A binder for this site has to solve two chemical problems at once: covering the hydrophobic side chains on a beta sheet, and satisfying the charges and exposed backbone around them. The target is bS6, a small ribosomal subunit protein from Veillonellaceae, and the binder is a nanobody. Structures and outcomes alike are computed, with nothing measured in a lab.

Target sequence: MNKYEVMFIVKVSDEEAIKSAGKLVQDTIVKNGGTVEKVDEWGRRQLAYEVKKQTEGYYFVIDFTMKPENIKELDRVIKIRESIIRHIIVKQDD

Starting nanobody: QVQLQESGGGLVQAGGSLRLSCTTSGFISRIYIISWFRQAPGEEREFVGEISILSGSTRYADSVKGRFTISRDNAKNTFYLQMNSLKTEDTAVYYCARRLPIGVPTPEENYDPWGQGTQVTVSS

Co-folded model of the target and the binder:
Amino acid sequence: MNKYEVMFIVKVSDEEAIKSAGKLVQDTIVKNGGTVEKVDEWGRRQLAYEVKKQTEGYYFVIDFTMKPENIKELDRVIKIRESIIRHIIVKQDD
Amino acid sequence: QVQLQESGGGLVQAGGSLRLSCTTSGFISRIYIISWFRQAPGEEREFVGEISILSGSTRYADSVKGRFTISRDNAKNTFYLQMNSLKTEDTAVYYCARRLPIGVPTPEENYDPWGQGTQVTVSS
């Protein structure tokens, strides 16, 4: 079990997709044997450059633990979700 | 949640040096950027510089480039602003703040949290 954090940005034009994207990521973590430690919603923010034709996005940051071998599946699930326009998964160095 | 606390401000003569610290109340994720701002009386907050925790890359405002250096102490959850060759125009309250990448760095609302600030006074 390693400590991770994922930041992901959801399209603002679909409020229901925001809620659904947040739930998808959390459920995927749990389904893959992880534990969600914290969900931090930074909310609607302007982007420094256009990302997938969006000039703003809804930011989530989730702290979680997971086995490192399962990170690829989380990354894959996030990548295929159209409403998530960008994501970054980092391993924490404690 | 995460809190930032600046320290190390004070009175210093022009040409002198001072090191400010920005201490986090807990572990801060590598995904964030730590930025330094300053504000002189009657002026807007001015960007000074920042460090990406993930990459370690830094960037500075033109007014301080070559004189100020930002670094991190990995063991203490502390970020430093080393200020050298200080000028009277560097007199201000200095703040550290946290932001996410990809967002615009200029609006104050893109930072959460902000520290309380520490006063730096540069006398001639």
């Amino acid at each position: 079990m390693n400590k991770y954090e994922v930041m992901f940005i959801v399209k603002v034009s679909d409020e229901e997709a925001i809620k659904s994207a947040g739930k998808l990521v959390q459920d995927t973590i749990v389904k893959n044997g992880g534990t969600v430690e914290k969900v931090d919603e930074w909310g609607r923010r302007q982007l420094a450059y256009e990302v997938k034709k969006q000039t703003e996005g809804y930011y989530f940051v989730i702290d979680f633990t997971m086995k490192p071998e399962n990170i690829k599946e989380l990354d894959r699930v996030i990548k295929i979700r159209e409403s998530i326009i960008r994501h970054i998964i980092v391993k924490q160095d404690d | 949640q995460v809190q930032l606390q600046e320290s190390g401000g004070g009175l210093v003569q022009a040409g002198g040096s001072l090191r400010l610290s920005c201490t986090t109340s807990g572990f801060i994720s590598r995904i964030y950027i730590i930025s330094w701002f300053r504000q002189a009386p009657g002026e807007e907050r001015e960007f000074v510089g920042e460090i990406s925790i993930l990459s370690g890359s830094t960037r500075y405002a033109d007014s301080v480039k070559g004189r100020f250096t930002i670094s991190r102490d990995n063991a203490k959850n502390t970020f430093y602003l080393q200020m050298n060759s200080l000028k009277t125009e560097d007199t201000a309250v200095y703040y550290c703040a946290r932001r996410l990448p990809i967002g615009v760095p200029t609006p104050e609302e893109n930072y959460d949290p902000w520290g309380q600030g520490t006063q730096v006074t540069v006398s001639s």

Numbering runs sequentially along each chain instead of following an antibody scheme. Every swap is in the nanobody, whose recognition loops are CDR1, CDR2 and CDR3. Each variant is compared with the parent sequence, meaning the best design so far, and its swaps carry forward only if it ranks better.

What happens with Y32F in CDR1 and P101F in CDR3?

Prediction: The variant ranks worse. In the parent sequence, Tyr32 rests against target Trp42, while Pro101 touches target Met7 and hydrogen bonds through its backbone to target Tyr59. The variant has no reliable modelled position. Losing tyrosine's hydroxyl or replacing a compact, rigid proline with a bulky ring could be responsible.

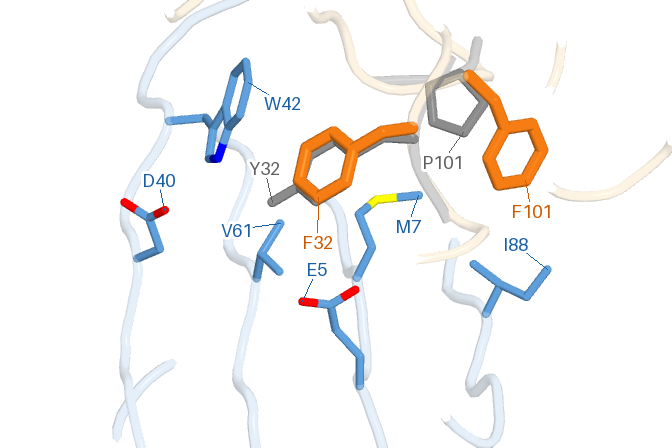
Y32F and P101F near target Met7 and Trp42, with old side chains gray, new ones orange and target residues blue. In every panel, a dashed line is a polar contact in that particular model; the text follows the consensus of the predictions, so the two can differ.

How do S29D and Y32W fare together in CDR1?

Prediction: They rank far worse. The original Ser29 hydrogen bonds to target Glu5 and Gln92, so aspartate may bring two negative charges together. Tryptophan might also crowd target Trp42 where tyrosine fits. Both ideas rest on the parent structure, since this variant cannot be placed with confidence.

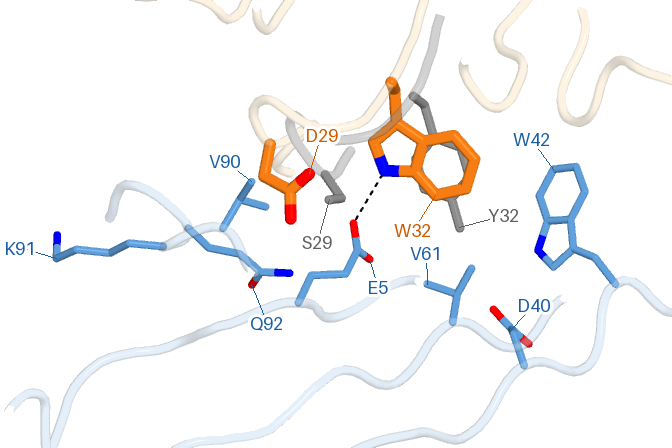
S29D and Y32W with target Glu5, Trp42 and Gln92.

What about Y32M with R98I in CDR3?

Prediction: This pair ranks worse. Both original side chains lie against target Trp42, and the variant's placement is uncertain. Aromatic rings and arginine's flat, charged tip are both good partners for tryptophan, so the aliphatic replacements may suit it less well.

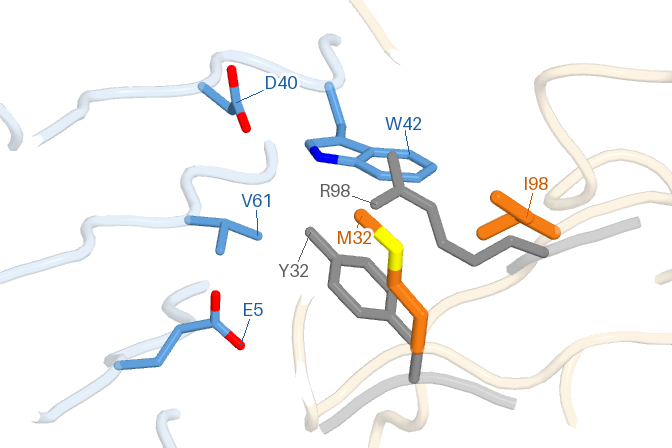
Y32M and R98I with target Asp40 and Trp42.

How does CDR3 respond to I102F and G103A?

Prediction: The variant ranks better, and both swaps carry forward. Binder Ile102 touches target Tyr49 and Arg86; phenylalanine gives up Tyr49 but adds the target's Met7, Ile9 and Ile88. The loop's backbone hydrogen bonds to target Ala48 and Tyr59 persist. The ring may cover the hydrophobic sheet more fully, and alanine may stiffen the loop, but their contributions cannot be separated.

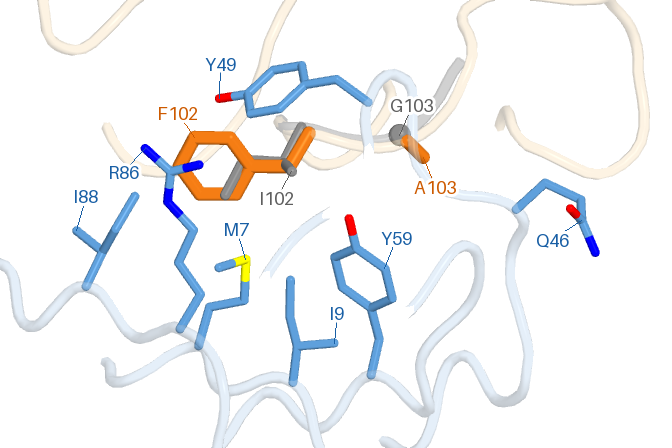
I102F and G103A with target Met7, Ile9, Tyr59 and Ile88.

What follows from P101I and F102G?

Prediction: The ranking stays about the same. Binder Ile101 keeps proline's contacts, while Gly102 loses the ring's packing and retains only the backbone bond to target Ala48. CDR1 shifts too, with Ile31 reaching target Glu5 and Val61. Such gains may offset the loss, and the ring is evidently dispensable in this combination.

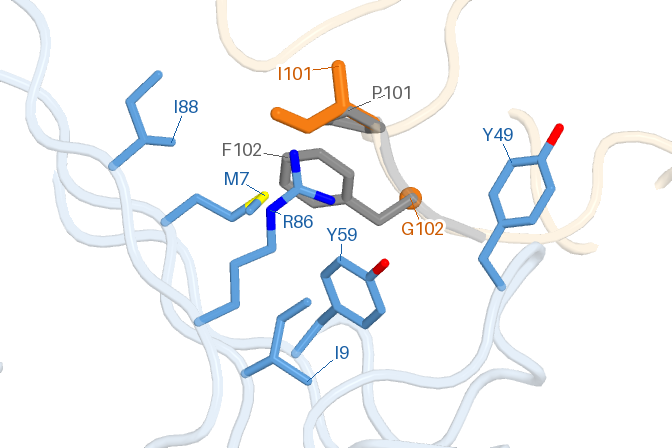
P101I and F102G with target Met7, Ile9 and Tyr59.

Where does a pair of leucines, R98L and F102L, land?

Prediction: It ranks far worse. Binder position 98 only grazes target Trp42 before and after. Leu102 keeps its backbone bond but trades target Met7 and Ile88 for Tyr49. Since the glycine variant tolerates losing more packing there, suspicion falls on removing Arg98, although its contacts do not explain so large a drop.

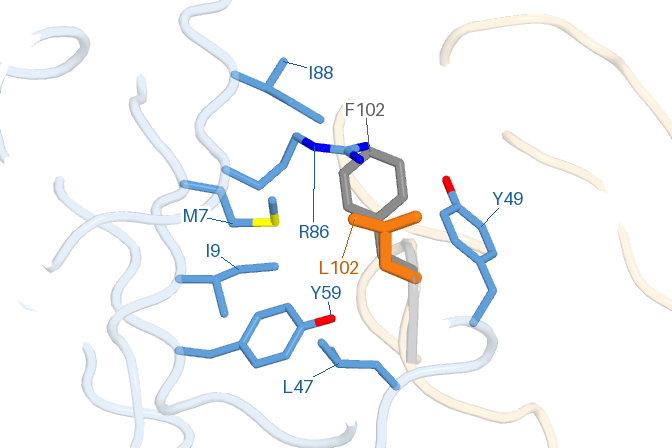
F102L with target Met7, Ile9, Tyr49 and Ile88.

What do S29T and L100Y do?

Prediction: Together they rank far worse. Binder Thr29 keeps serine's hydrogen bond to target Glu5. Leu100 sits among the target's Met7, Trp42, Tyr59 and Val61, and tyrosine in its place loses Met7, while binder Asp112 parts from Trp42. A longer side chain with a polar tip may fit this hydrophobic patch poorly.

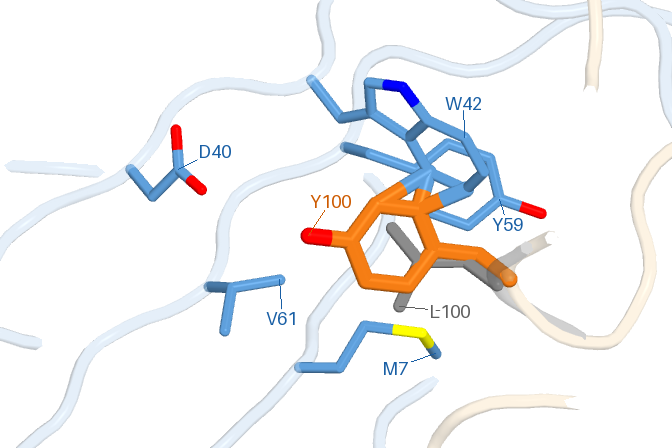
L100Y with target Met7, Trp42, Tyr59 and Val61.

How does I31N in CDR1 combine with P107V in CDR3?

Prediction: The result ranks better and becomes the parent sequence. Where Ile31 touches only target Met7, Asn31 hydrogen bonds to target Glu5 and lies against Ile88 and Val90. An amide plausibly suits this border between charged and oily surface. Val107 brushes target Gln46, where proline has no steady contact, and binder Asn110 now meets target Arg45, so either swap could contribute.

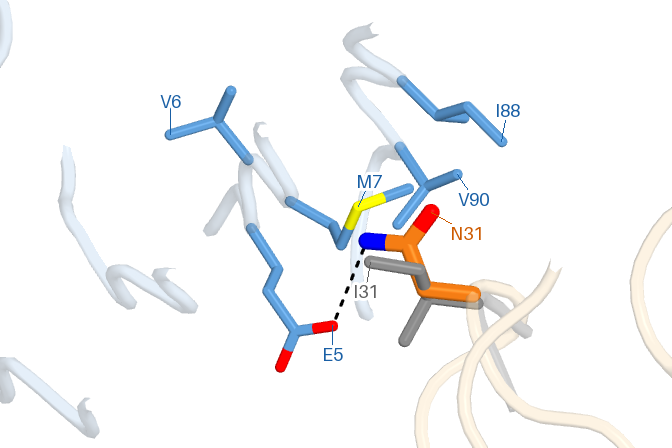
I31N with target Glu5, Met7, Ile88 and Val90.

What if two CDR1 rings change, through F27W and Y32H?

Prediction: The variant ranks worse. Binder Trp27 keeps phenylalanine's contact with target Gln92 and adds Asp63. His32, however, leaves target Trp42 and only skims Glu5. Losing that aromatic pairing is a plausible cost, consistent with the other replacements of Tyr32.

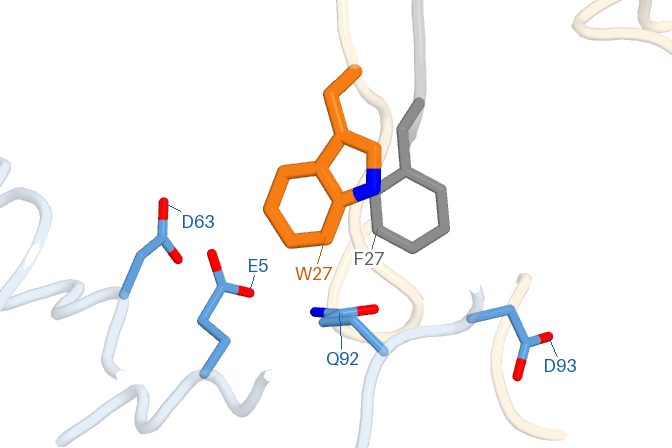
F27W with target Asp63 and Gln92.

What is the effect of L100V with N110D in CDR3?

Prediction: This combination ranks far worse. Binder Asp110 turns asparagine's contact with target Arg45 into a salt bridge, but the shorter Val100 no longer reaches target Val61, and binder Val104 loses target Leu47. The hydrophobic patch may be underfilled. The new charge pair may also fail to repay the cost of shedding water.

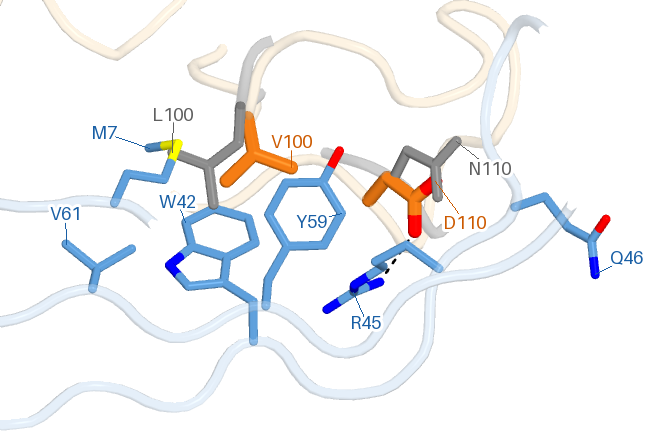
L100V and N110D with target Trp42, Arg45 and Val61.

How do L54Y in CDR2 and R98F compare with the parent sequence?

Prediction: They rank far worse. Binder Tyr54 meets target Val90 more fully than leucine does, and Phe98, like arginine, hardly reaches target Trp42. Elsewhere, amid some gains, binder Glu109 loses its backbone bond to target Arg45 and Asn31 slips off target Ile88. Arg98 might help shape CDR3, a role its target contacts would not reveal.

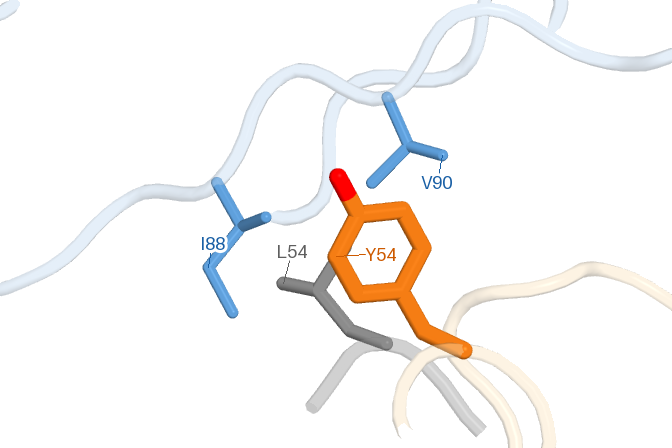
L54Y with target Ile88 and Val90.

What comes of F102D and A103Y?

Prediction: The pair ranks far worse, and no dependable complex emerges. Aspartate would put a charge where phenylalanine covers target Met7, Ile9 and Ile88, which may be costly even with the target's Arg86 nearby. Tyrosine could also crowd the spot where binder Ala103 bonds through its backbone to target Tyr59.

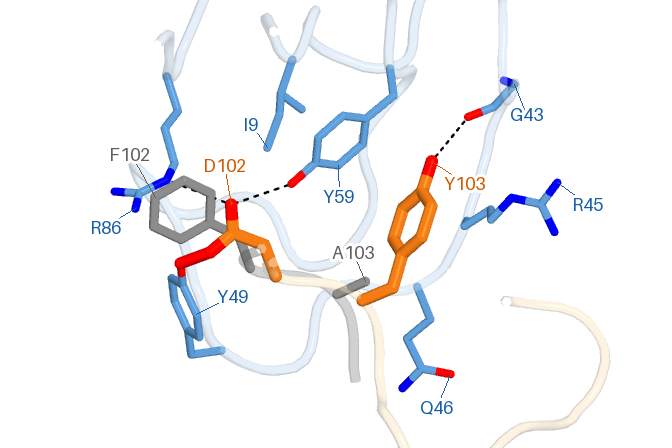
F102D and A103Y with target Ile9, Tyr59 and Arg86.

And R98Y together with N110D?

Prediction: This variant ranks far worse. In the parent sequence, Arg98 lies at the edge of target Trp42 and Asn110 rests on target Arg45; the new contacts are too uncertain to read. Removing a positive charge while adding a negative one may unsettle CDR3, though neither swap is tested alone.

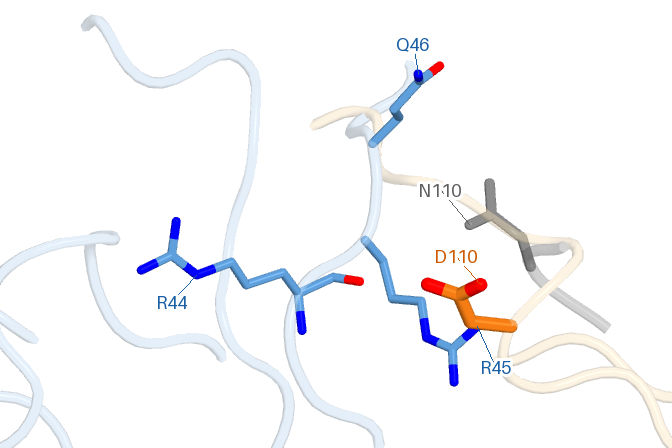
N110D with target Arg44, Arg45 and Gln46, the variant overlaid on the parent's pose.

What happens when S29T is paired with V104S in CDR3?

Prediction: The variant ranks better, and both swaps are kept. Binder Thr29 retains the hydrogen bond to target Glu5, loses the one to Gln92, and nestles against both. Neighbouring Arg30 gains a backbone bond to target Gln92. Ser104 sheds valine's packing against target Gln46, Leu47 and Ala48 but keeps the backbone bond to Gln46, suggesting that the backbone matters most there. S29T's presence here also points to L100Y as the likelier problem in their shared variant.

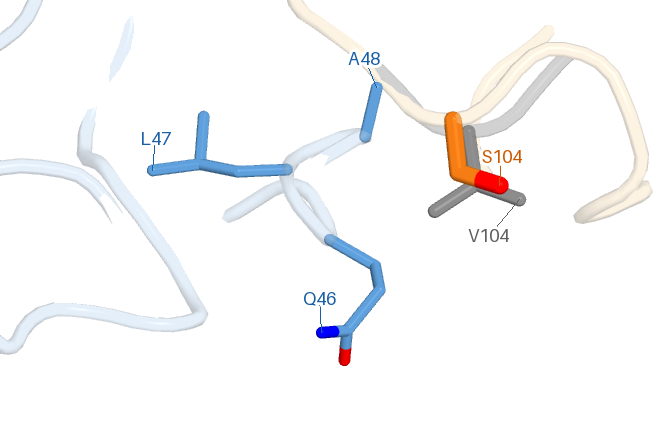
V104S with target Gln46, Leu47 and Ala48.

How does L54Y fare alongside D112S in CDR3?

Prediction: The ranking is essentially unchanged. Binder Tyr54 loses leucine's contact with target Val90, Ser112 touches target Trp42 as aspartate does, and Arg30 loses its bonds to target Lys91 and Gln92. These contacts seem negotiable, which makes R98F the stronger suspect in the earlier L54Y variant.

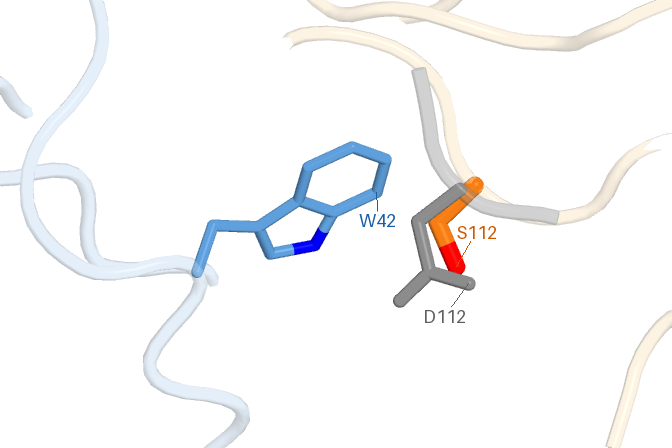
D112S with target Trp42.

What do two tryptophans, L100W and F102W, bring?

Prediction: They rank far worse. Both touch the same target residues as the side chains they replace, so local contacts do not explain the result. In CDR1, though, Asn31 loses its hydrogen bond to target Glu5, and Arg30 loses those to target Lys91 and Gln92. The extra bulk may nudge the nanobody out of alignment.

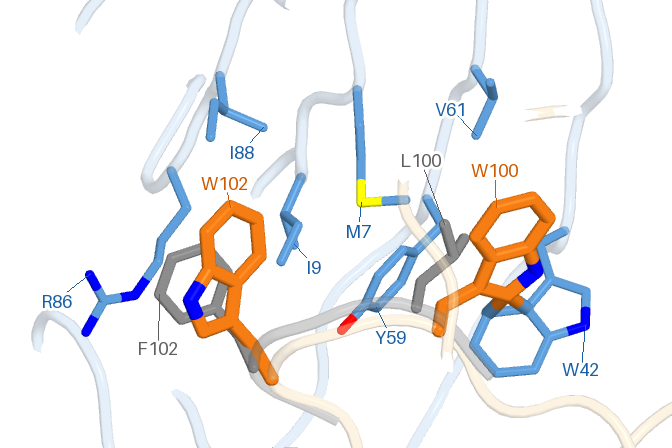
L100W and F102W with target Met7, Trp42, Tyr59 and Ile88.

Where do F27T and T29Y leave the design?

Prediction: It ranks about level with the parent sequence. Binder Phe27 has only glancing contact with target Gln92 and Asp94, and threonine has no steady partner. Tyr29 gives up the hydrogen bond to target Glu5 but lies across Glu5, Asp63 and Gln92, so broader packing may compensate.

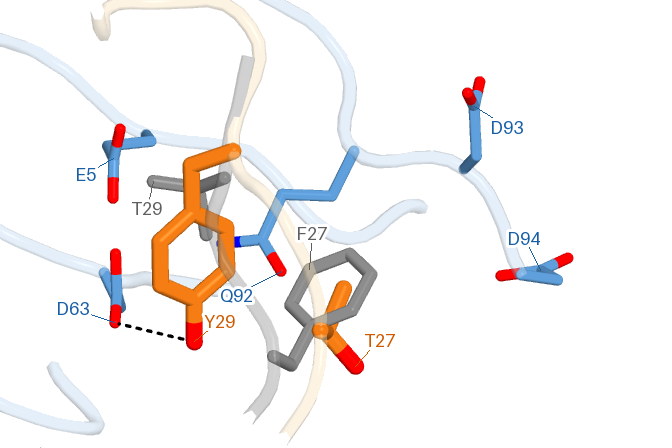
F27T and T29Y with target Glu5, Asp63 and Gln92.

The best design overall carries S29T, I31N, I102F, G103A, V104S and P107V. It ranks far better than the start, and its interface is predicted with confidence.

Final nanobody: QVQLQESGGGLVQAGGSLRLSCTTSGFITRNYIISWFRQAPGEEREFVGEISILSGSTRYADSVKGRFTISRDNAKNTFYLQMNSLKTEDTAVYYCARRLPFASPTVEENYDPWGQGTQVTVSS

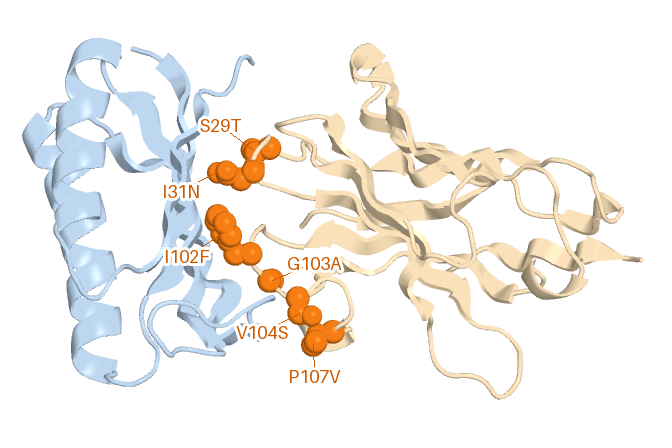
The final complex, with the target pale blue, the binder pale orange and side chains that differ from the start as orange spheres.

Because every variant changes two positions, the preferences of any one position remain inferences. The predictions favor a CDR3 that covers the target's hydrophobic sheet with carefully sized side chains. Leucine suits binder position 100, among target Met7, Trp42, Tyr59 and Val61. Phenylalanine suits 102, although glycine is tolerated alongside Ile101. Binder residues 101 to 104 offer backbone hydrogen bonds to target Gln46, Ala48 and Tyr59, with small side chains sufficient at 103 and 104.

In CDR1, the predictions favor neutral polar residues facing target Glu5, such as Thr29 and Asn31, and Tyr32 against target Trp42. Arg98 in CDR3 looks worth keeping despite its modest contact, while binder positions 27, 54 and 112 appear more forgiving. The changes they suggest avoiding in the binder are replacing Tyr32 or Arg98, shrinking or enlarging Leu100, crowding positions 100 to 103 with larger rings, and placing aspartate at 29, 102 or 110.